Client: My target is an anti-sigma factor antagonist from Leptospiraceae, and I have a 63-residue minibinder for it.

Target: MKIKVTTKNDVHIIKIEGPIKAGNEFELGQKIEEYISKGDVPKFIIDLKKVPFINSAGLGMFLNIYKHIDGLKGRMVFTNLNSDIENLMEITKLASIFEIYKTLEEALESFEY

Starting design: MSKKPSKKLTPKQREAKRRADREFEKMLRLIKKVNEDDSPEAIREFVAAVDIYLELLRQVKRN

Predicted complex (target, then binder):
Amino acid sequence: MKIKVTTKNDVHIIKIEGPIKAGNEFELGQKIEEYISKGDVPKFIIDLKKVPFINSAGLGMFLNIYKHIDGLKGRMVFTNLNSDIENLMEITKLASIFEIYKTLEEALESFEY
Amino acid sequence: MSKKPSKKLTPKQREAKRRADREFEKMLRLIKKVNEDDSPEAIREFVAAVDIYLELLRQVKRN
Repeated sequence: MKIKVTTKNDVHIIKIEGPIKAGNEFELGQKIEEYISKGDVPKFIIDLKKVPFINSAGLGMFLNIYKHIDGLKGRMVFTNLNSDIENLMEITKLASIFEIYKTLEEALESFEY
Repeated sequence: MSKKPSKKLTPKQREAKRRADREFEKMLRLIKKVNEDDSPEAIREFVAAVDIYLELLRQVKRN
């Protein structure tokens, strides 16, 4: 798994390359937590463009992070989901919790309003 | 979660579907609990229910 972070207008863009599954989801969660503790109101875009699949361990990790960010009045949004991940979010009802945008540009625009 | 099937399910498929429906209802209750509470137990229970639900869905489709 490769994790690239860029920051634009106080929004941390987390670009993930590879599957999110048991064994690597913890490393990803720790990376995101590192940016939360940098003292800003946490604002994240999780870019899944190069993520082929996520399993339940990955979903649990994102739920834990979501609750932490929400408790700090921050926002975490997802973008560039493939059709398998979109379906997973819908059948697990996580689409009712997570903010999901089709493109990175739309996700960035959501932080401007 | 369930479509109205136009074809008959086998006994094994009907059983798997009934179990999947129960797990789905459990998932719905746990999602509400995750939204209402800061309970790490609710997240762990939700993840376990998702695993069971997804496996049961595979059984309905395969069998």

How does the binder sit?

Consultant: Every structure and binding effect here is computed, not measured. The binder lays two helices against the target. The first meets the target's Lys67, Thr92, Lys93 and Ile97. The second covers a largely nonpolar patch including Leu63, Leu88, Ile91 and Leu94, with Ser56 alongside. Each mutant is compared with the parent, meaning the best design so far.

Client: Take binder Asp38 to Ser with Leu57 to Asn. Asp38 forms a salt bridge with the target's Lys67, and Leu57 grazes its Ile91. Do these replacements reduce predicted affinity?

Consultant: Yes, they reduce it, and the mutant has no reliable placement. Losing a charge pair or a hydrophobic side chain could each be responsible.

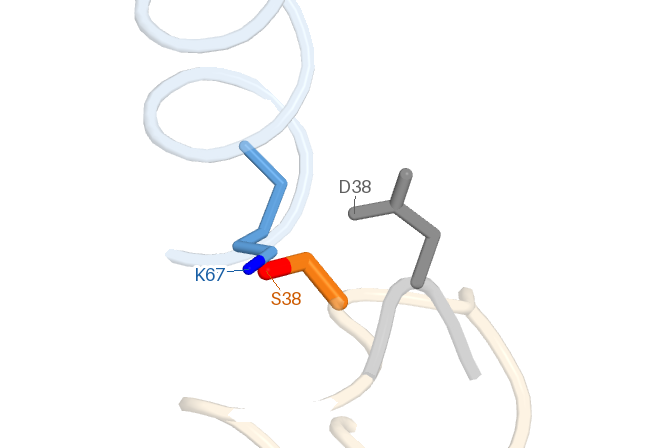
Asp38 to Ser near target Lys67, overlaid on the parent's pose, with the old side chain gray, the new one orange and the target blue. These views use one predicted model apiece and draw its polar contacts as dashes; some don't hold up in repeat predictions, and the text doesn't count them.

Client: Do Met27 to Leu, Tyr53 to His and Leu54 to Arg together weaken or strengthen binding? On the target, Met27 touches Thr92, Tyr53 skims Ile91, and Leu54 rests on Leu88 and Ile91.

Consultant: They weaken it, by prediction, leaving the pose uncertain. Arginine seems ill suited to that nonpolar spot, but its effect isn't isolated.

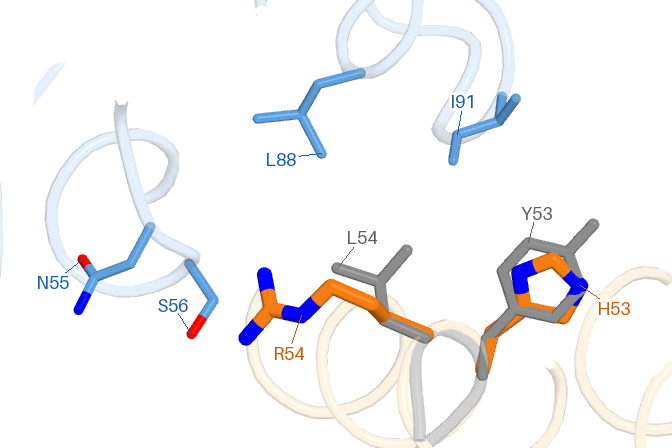
Leu54 to Arg and Tyr53 to His, overlaid on the parent's pose, with target Asn55, Ser56, Leu88 and Ile91.

Client: Phe24, in the first helix, lies against the target's Lys93. Is the Phe24 to Glu mutant a stronger binder than the parent?

Consultant: Yes, it is predicted to be much stronger, and becomes the parent. Glu24 keeps the contact and adds a salt bridge, probably because it can both lie along the lysine's carbon chain and answer its charge. Binder Ile31 also gains contact with Lys93, and Tyr53 settles against Ile91.

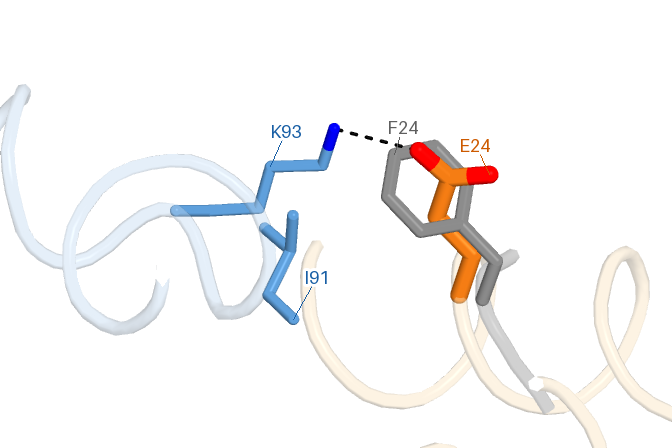
Phe24 to Glu, with target Ile91 and Lys93.

Client: How would you rate Phe46 to Leu with Tyr53 to Arg: positive, negative or null? In this parent, Phe46 contacts the target's Leu63, Thr92 and Leu94, and Tyr53 its Ile91.

Consultant: Strongly negative for predicted affinity. Leu46 hardly reaches the two leucines. Arg53 hydrogen-bonds to the Ile91 backbone but brings positive charge close to Lys93. Poorer filling and repulsion may both contribute.

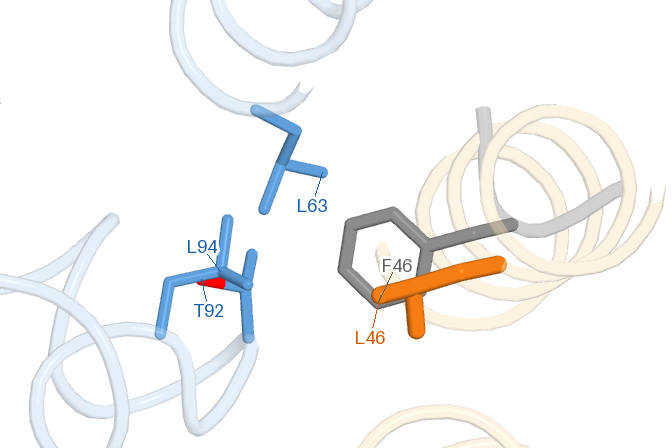
Phe46 to Leu, with target Leu63, Thr92 and Leu94.

Client: Ile31 sits against the target's Lys93 and Ile97, and Val47 against its Ser56. Does Ile31 to Tyr with Val47 to Leu reduce affinity?

Consultant: Yes, sharply in the prediction, and no dependable pose emerges. Both side chains grow, so crowding is plausible at either site.

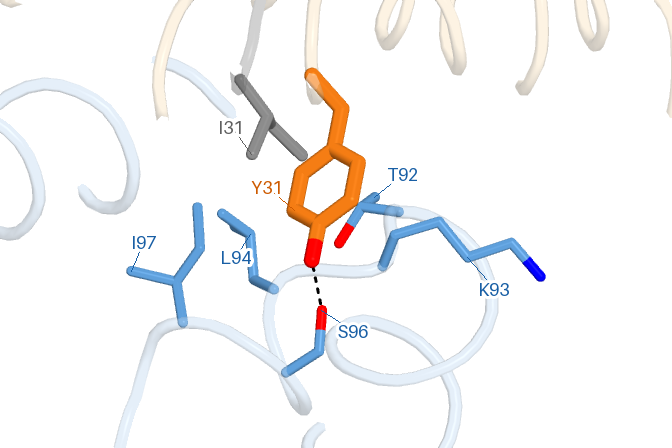
Ile31 to Tyr, with target Thr92, Lys93, Leu94, Ser96 and Ile97.

Client: Asp51, in the second helix, hydrogen-bonds to the target's Ser56. Does Asp51 to Tyr weaken or strengthen binding?

Consultant: It greatly weakens computed binding, and the placement becomes uncertain. A long aromatic side chain probably cannot reproduce the short carboxylate's bond to the serine.

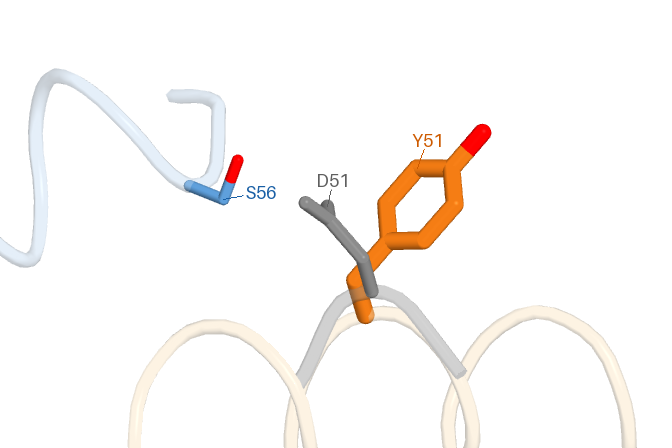
Asp51 to Tyr, with target Ser56.

Client: What about Met1 to Gln with Asp37 to Glu? Met1 has no lasting target contact, while Asp37, in the loop between the helices, makes a backbone hydrogen bond to the target's Lys67. Is this a stronger binder?

Consultant: Yes, it is modelled as stronger, and both replacements carry forward. Glu37 keeps the backbone bond, Gln1 stays unengaged, and binder Val50 loses a contact the parent has with Ser56. These contacts don't explain the gain.

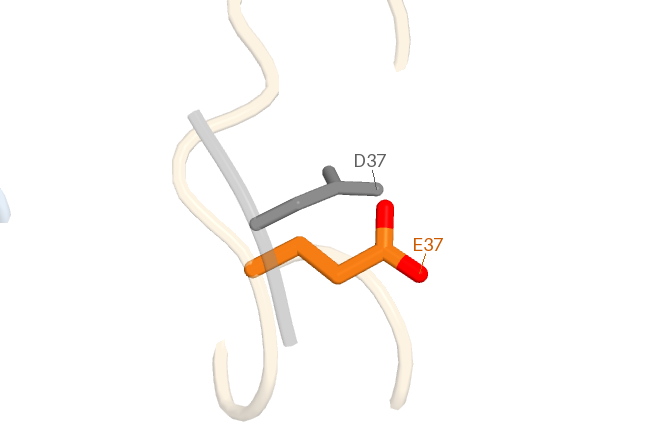
Asp37 to Glu, with no target residue close enough to draw.

Client: Rate Glu37 back to Asp together with Val50 to Leu. Glu37 has that backbone bond, and Val50 touches the target's Thr92.

Consultant: Most likely a large negative for affinity. Asp37 keeps the bond and Leu50 reaches both Ser56 and Thr92, but binder Phe46 loses Thr92 and Leu54 loses Ile91. The larger leucine may displace its neighbors, though the reversal at 37 could also count.

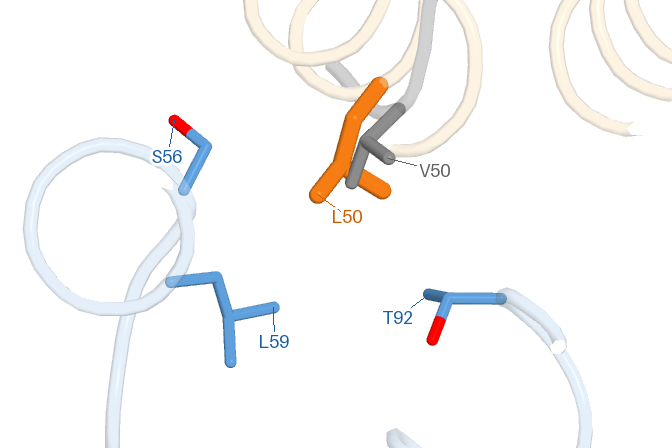
Val50 to Leu, with target Ser56, Leu59 and Thr92.

Client: Do Ile31 to Thr, Val34 to Tyr and Val50 to Asn reduce affinity? Ile31 touches the target's Lys93 and Ile97, Val50 its Thr92, and Val34 leans on Lys67 with a backbone hydrogen bond.

Consultant: Yes, the predicted drop is large, with no trustworthy pose. Two nonpolar side chains turn polar and another becomes bulky, so the cause can't be pinned to one.

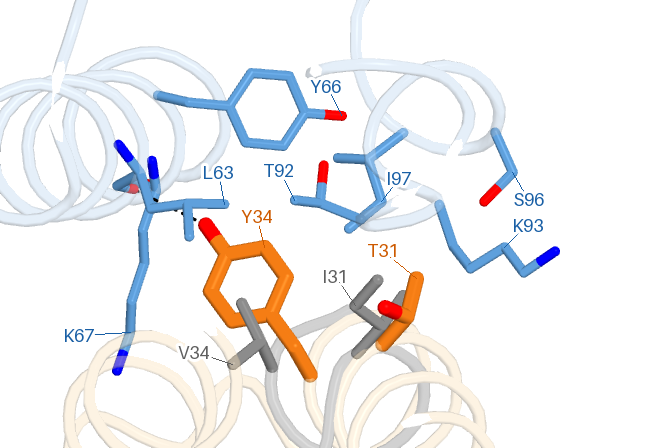
Ile31 to Thr and Val34 to Tyr, with target Leu63, Tyr66, Lys67, Thr92, Lys93, Ser96 and Ile97.

Client: Asp51 still hydrogen-bonds to the target's Ser56. On the present parent, does Asp51 to Tyr weaken or strengthen binding?

Consultant: It again weakens predicted binding greatly. This time there is a pose: Tyr51 only brushes Ser56, the hydrogen bond is gone, and binder Phe46 loses Thr92. That supports a need for a short hydrogen-bonding group here.

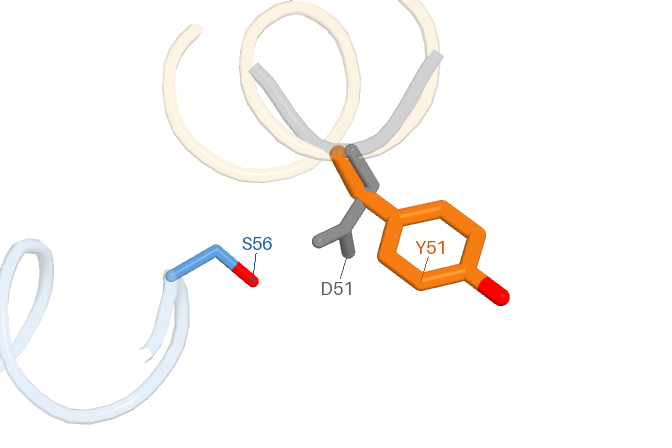
Asp51 to Tyr, with target Ser56.

Client: Glu24 has its salt bridge to the target's Lys93, and Ile31 contacts Lys93 and Ile97. Is Glu24 to Phe with Ile31 to Leu stronger than the parent?

Consultant: No, it is expected to be far weaker, and its placement is unresolved. Undoing Glu24, which helped so much alone, is the likelier cause. Leucine's share can't be read from this pair.

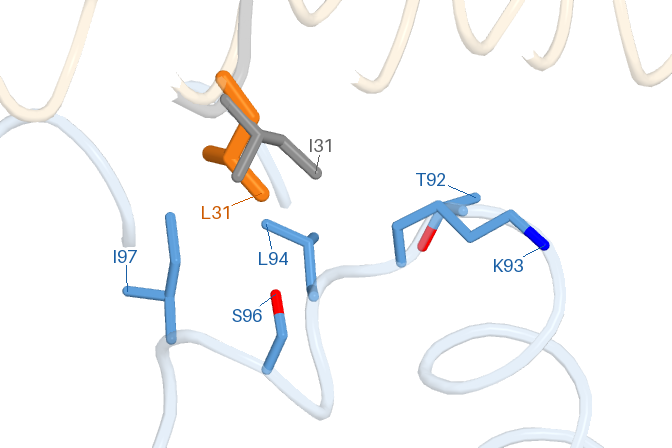
Ile31 to Leu, overlaid on the parent's pose, with target Thr92, Lys93, Leu94, Ser96 and Ile97.

Client: Tyr53 rests on the target's Ile91. How do you rate Tyr53 to Trp?

Consultant: Heavily negative for computed affinity. Trp53 still meets Ile91 and binder Val50 regains Ser56, but Leu54 loses Ile91 and Ile31 loses Lys93. The larger ring may shift how both helices sit.

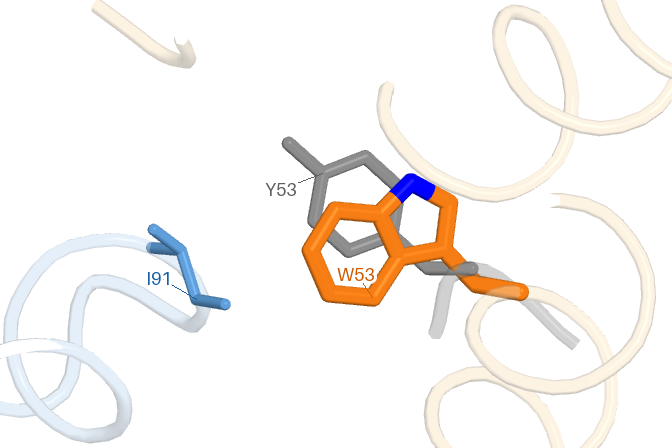
Tyr53 to Trp, with target Ile91.

Client: Does Val50 to Ala, at the contact with the target's Thr92, reduce affinity?

Consultant: Yes, the prediction is lower. Ala50 makes no persistent contact, presumably because it is too short. Since the mutants carrying leucine or asparagine also fare worse, this site seems to suit valine's size and nonpolar character.

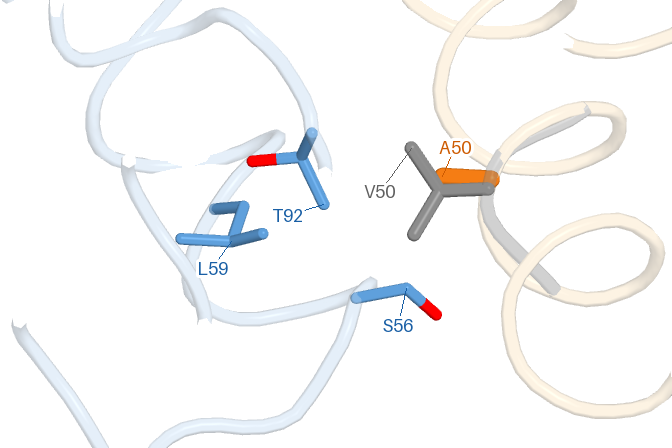
Val50 to Ala, with target Ser56, Leu59 and Thr92.

Client: Consider Lys4 to Ile, Asn35 to Gln and Phe46 to Tyr. Lys4 has no regular target contact, Asn35 makes a backbone hydrogen bond to the target's Lys67, and Phe46 touches its Leu63, Thr92 and Leu94. Weaker or stronger?

Consultant: Stronger, as modelled, and all three enter the parent. Tyr46 stays against both leucines and hydrogen-bonds to the Thr92 backbone. Gln35 trades the Lys67 bond for contact with Ile97, Ile4 stays unengaged, and binder Val50 regains Ser56. A ring that fills the site while reaching a polar partner is an appealing explanation, but the credit belongs to the set.

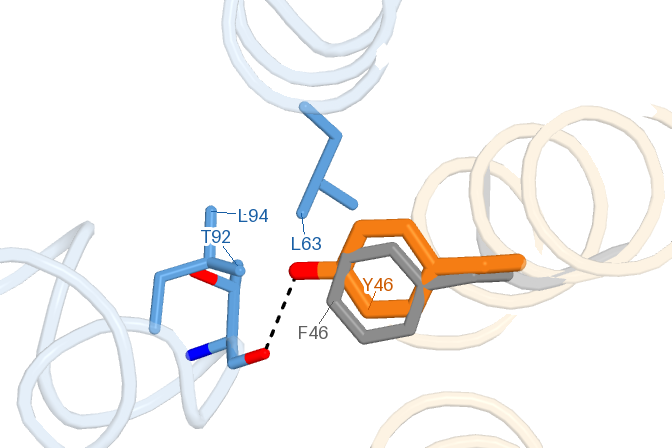
Phe46 to Tyr, with target Leu63, Thr92 and Leu94.

Client: Arg58, in the second helix, has no consistent contact with the target. Is Arg58 to Ala a stronger binder?

Consultant: No, it is predicted to be about equivalent, so the parent stays. Ala58 doesn't engage the target either, which probably explains the indifference.

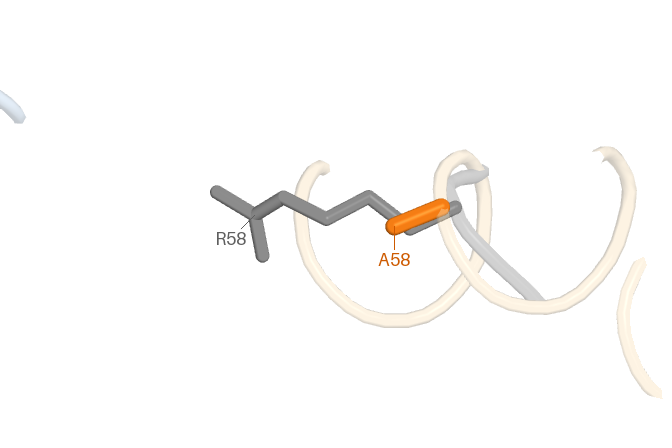
Arg58 to Ala, with no target residue close enough to draw.

Client: Rate Asp21 to Lys, Glu24 to Phe and Val34 to Ala together. Asp21 lacks a stable target contact, Glu24 pairs with the target's Lys93, and Val34 lies against and backbone-bonds to its Lys67.

Consultant: Strongly negative for expected affinity, with no convincing pose. The salt-bridging glutamate is removed again, though the added positive charge and the shorter side chain at 34 may also matter.

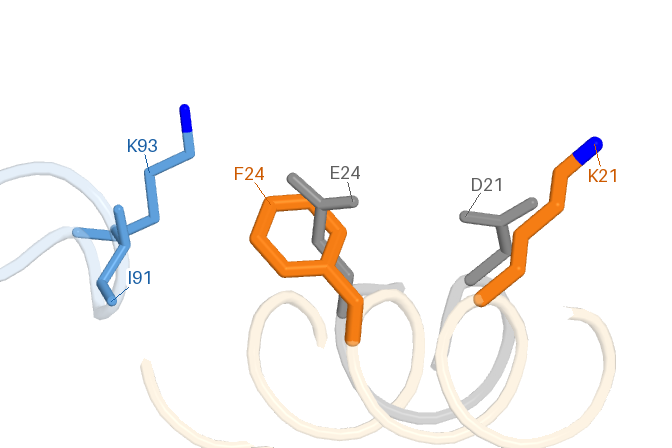
Glu24 to Phe and Asp21 to Lys, with target Ile91 and Lys93.

Client: Does Lys8 to Phe with Ile31 to Leu reduce affinity? Lys8 holds no contact with the target, and Ile31 touches its Lys93 and Ile97.

Consultant: No, predicted affinity stays about the same, and the parent is kept. Leu31 retains those contacts and adds Leu94, while Phe8 stays unengaged. Leucine therefore seems tolerated, which points further to Phe24 in the earlier pairing.

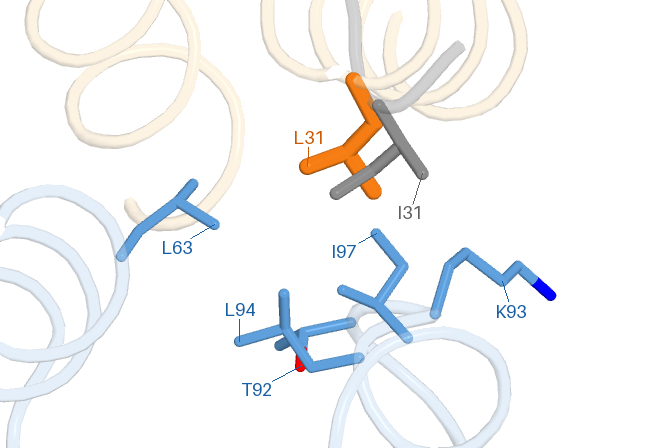
Ile31 to Leu, with target Leu63, Thr92, Lys93, Leu94 and Ile97.

Client: Which design is best overall?

Consultant: The one combining Met1 to Gln, Lys4 to Ile, Phe24 to Glu, Asn35 to Gln, Asp37 to Glu and Phe46 to Tyr. It is predicted to bind far better than the start, with a confidently modelled interface.

Final design: QSKIPSKKLTPKQREAKRRADREEEKMLRLIKKVQEEDSPEAIREYVAAVDIYLELLRQVKRN

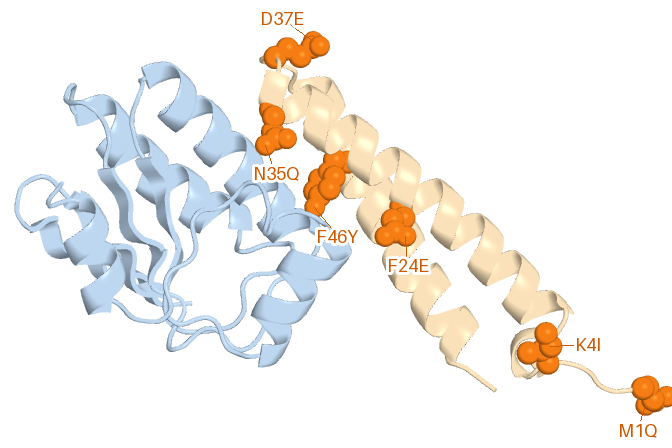
The whole final complex, with the target pale blue, the binder pale orange and side chains that differ from the start as orange spheres.

Client: What does this target want from a binder?

Consultant: The predictions favor a closely fitted nonpolar center with well-matched polar partners around it. The clearest preferences are glutamate at binder position 24 for the target's Lys93, and aspartate at 51 for its Ser56.

In the center, they favor an aromatic ring at 46 against the target's Leu63 and Leu94, with tyrosine also reaching the Thr92 backbone. They favor valine at 50 by Thr92, tyrosine at 53 by Ile91, and isoleucine or leucine at 31 by Lys93 and Ile97. Binder Met27, Leu28, Val34, Gln35, Ile43, Val47 and Leu54 complete the interface, though none is tested alone.

They argue against phenylalanine at 24, tyrosine at 51, tryptophan at 53 and alanine at 50. With less certainty, since those replacements come in groups, they also disfavor positive charge near the target's Lys93 and polar or oversized side chains at the small nonpolar contacts.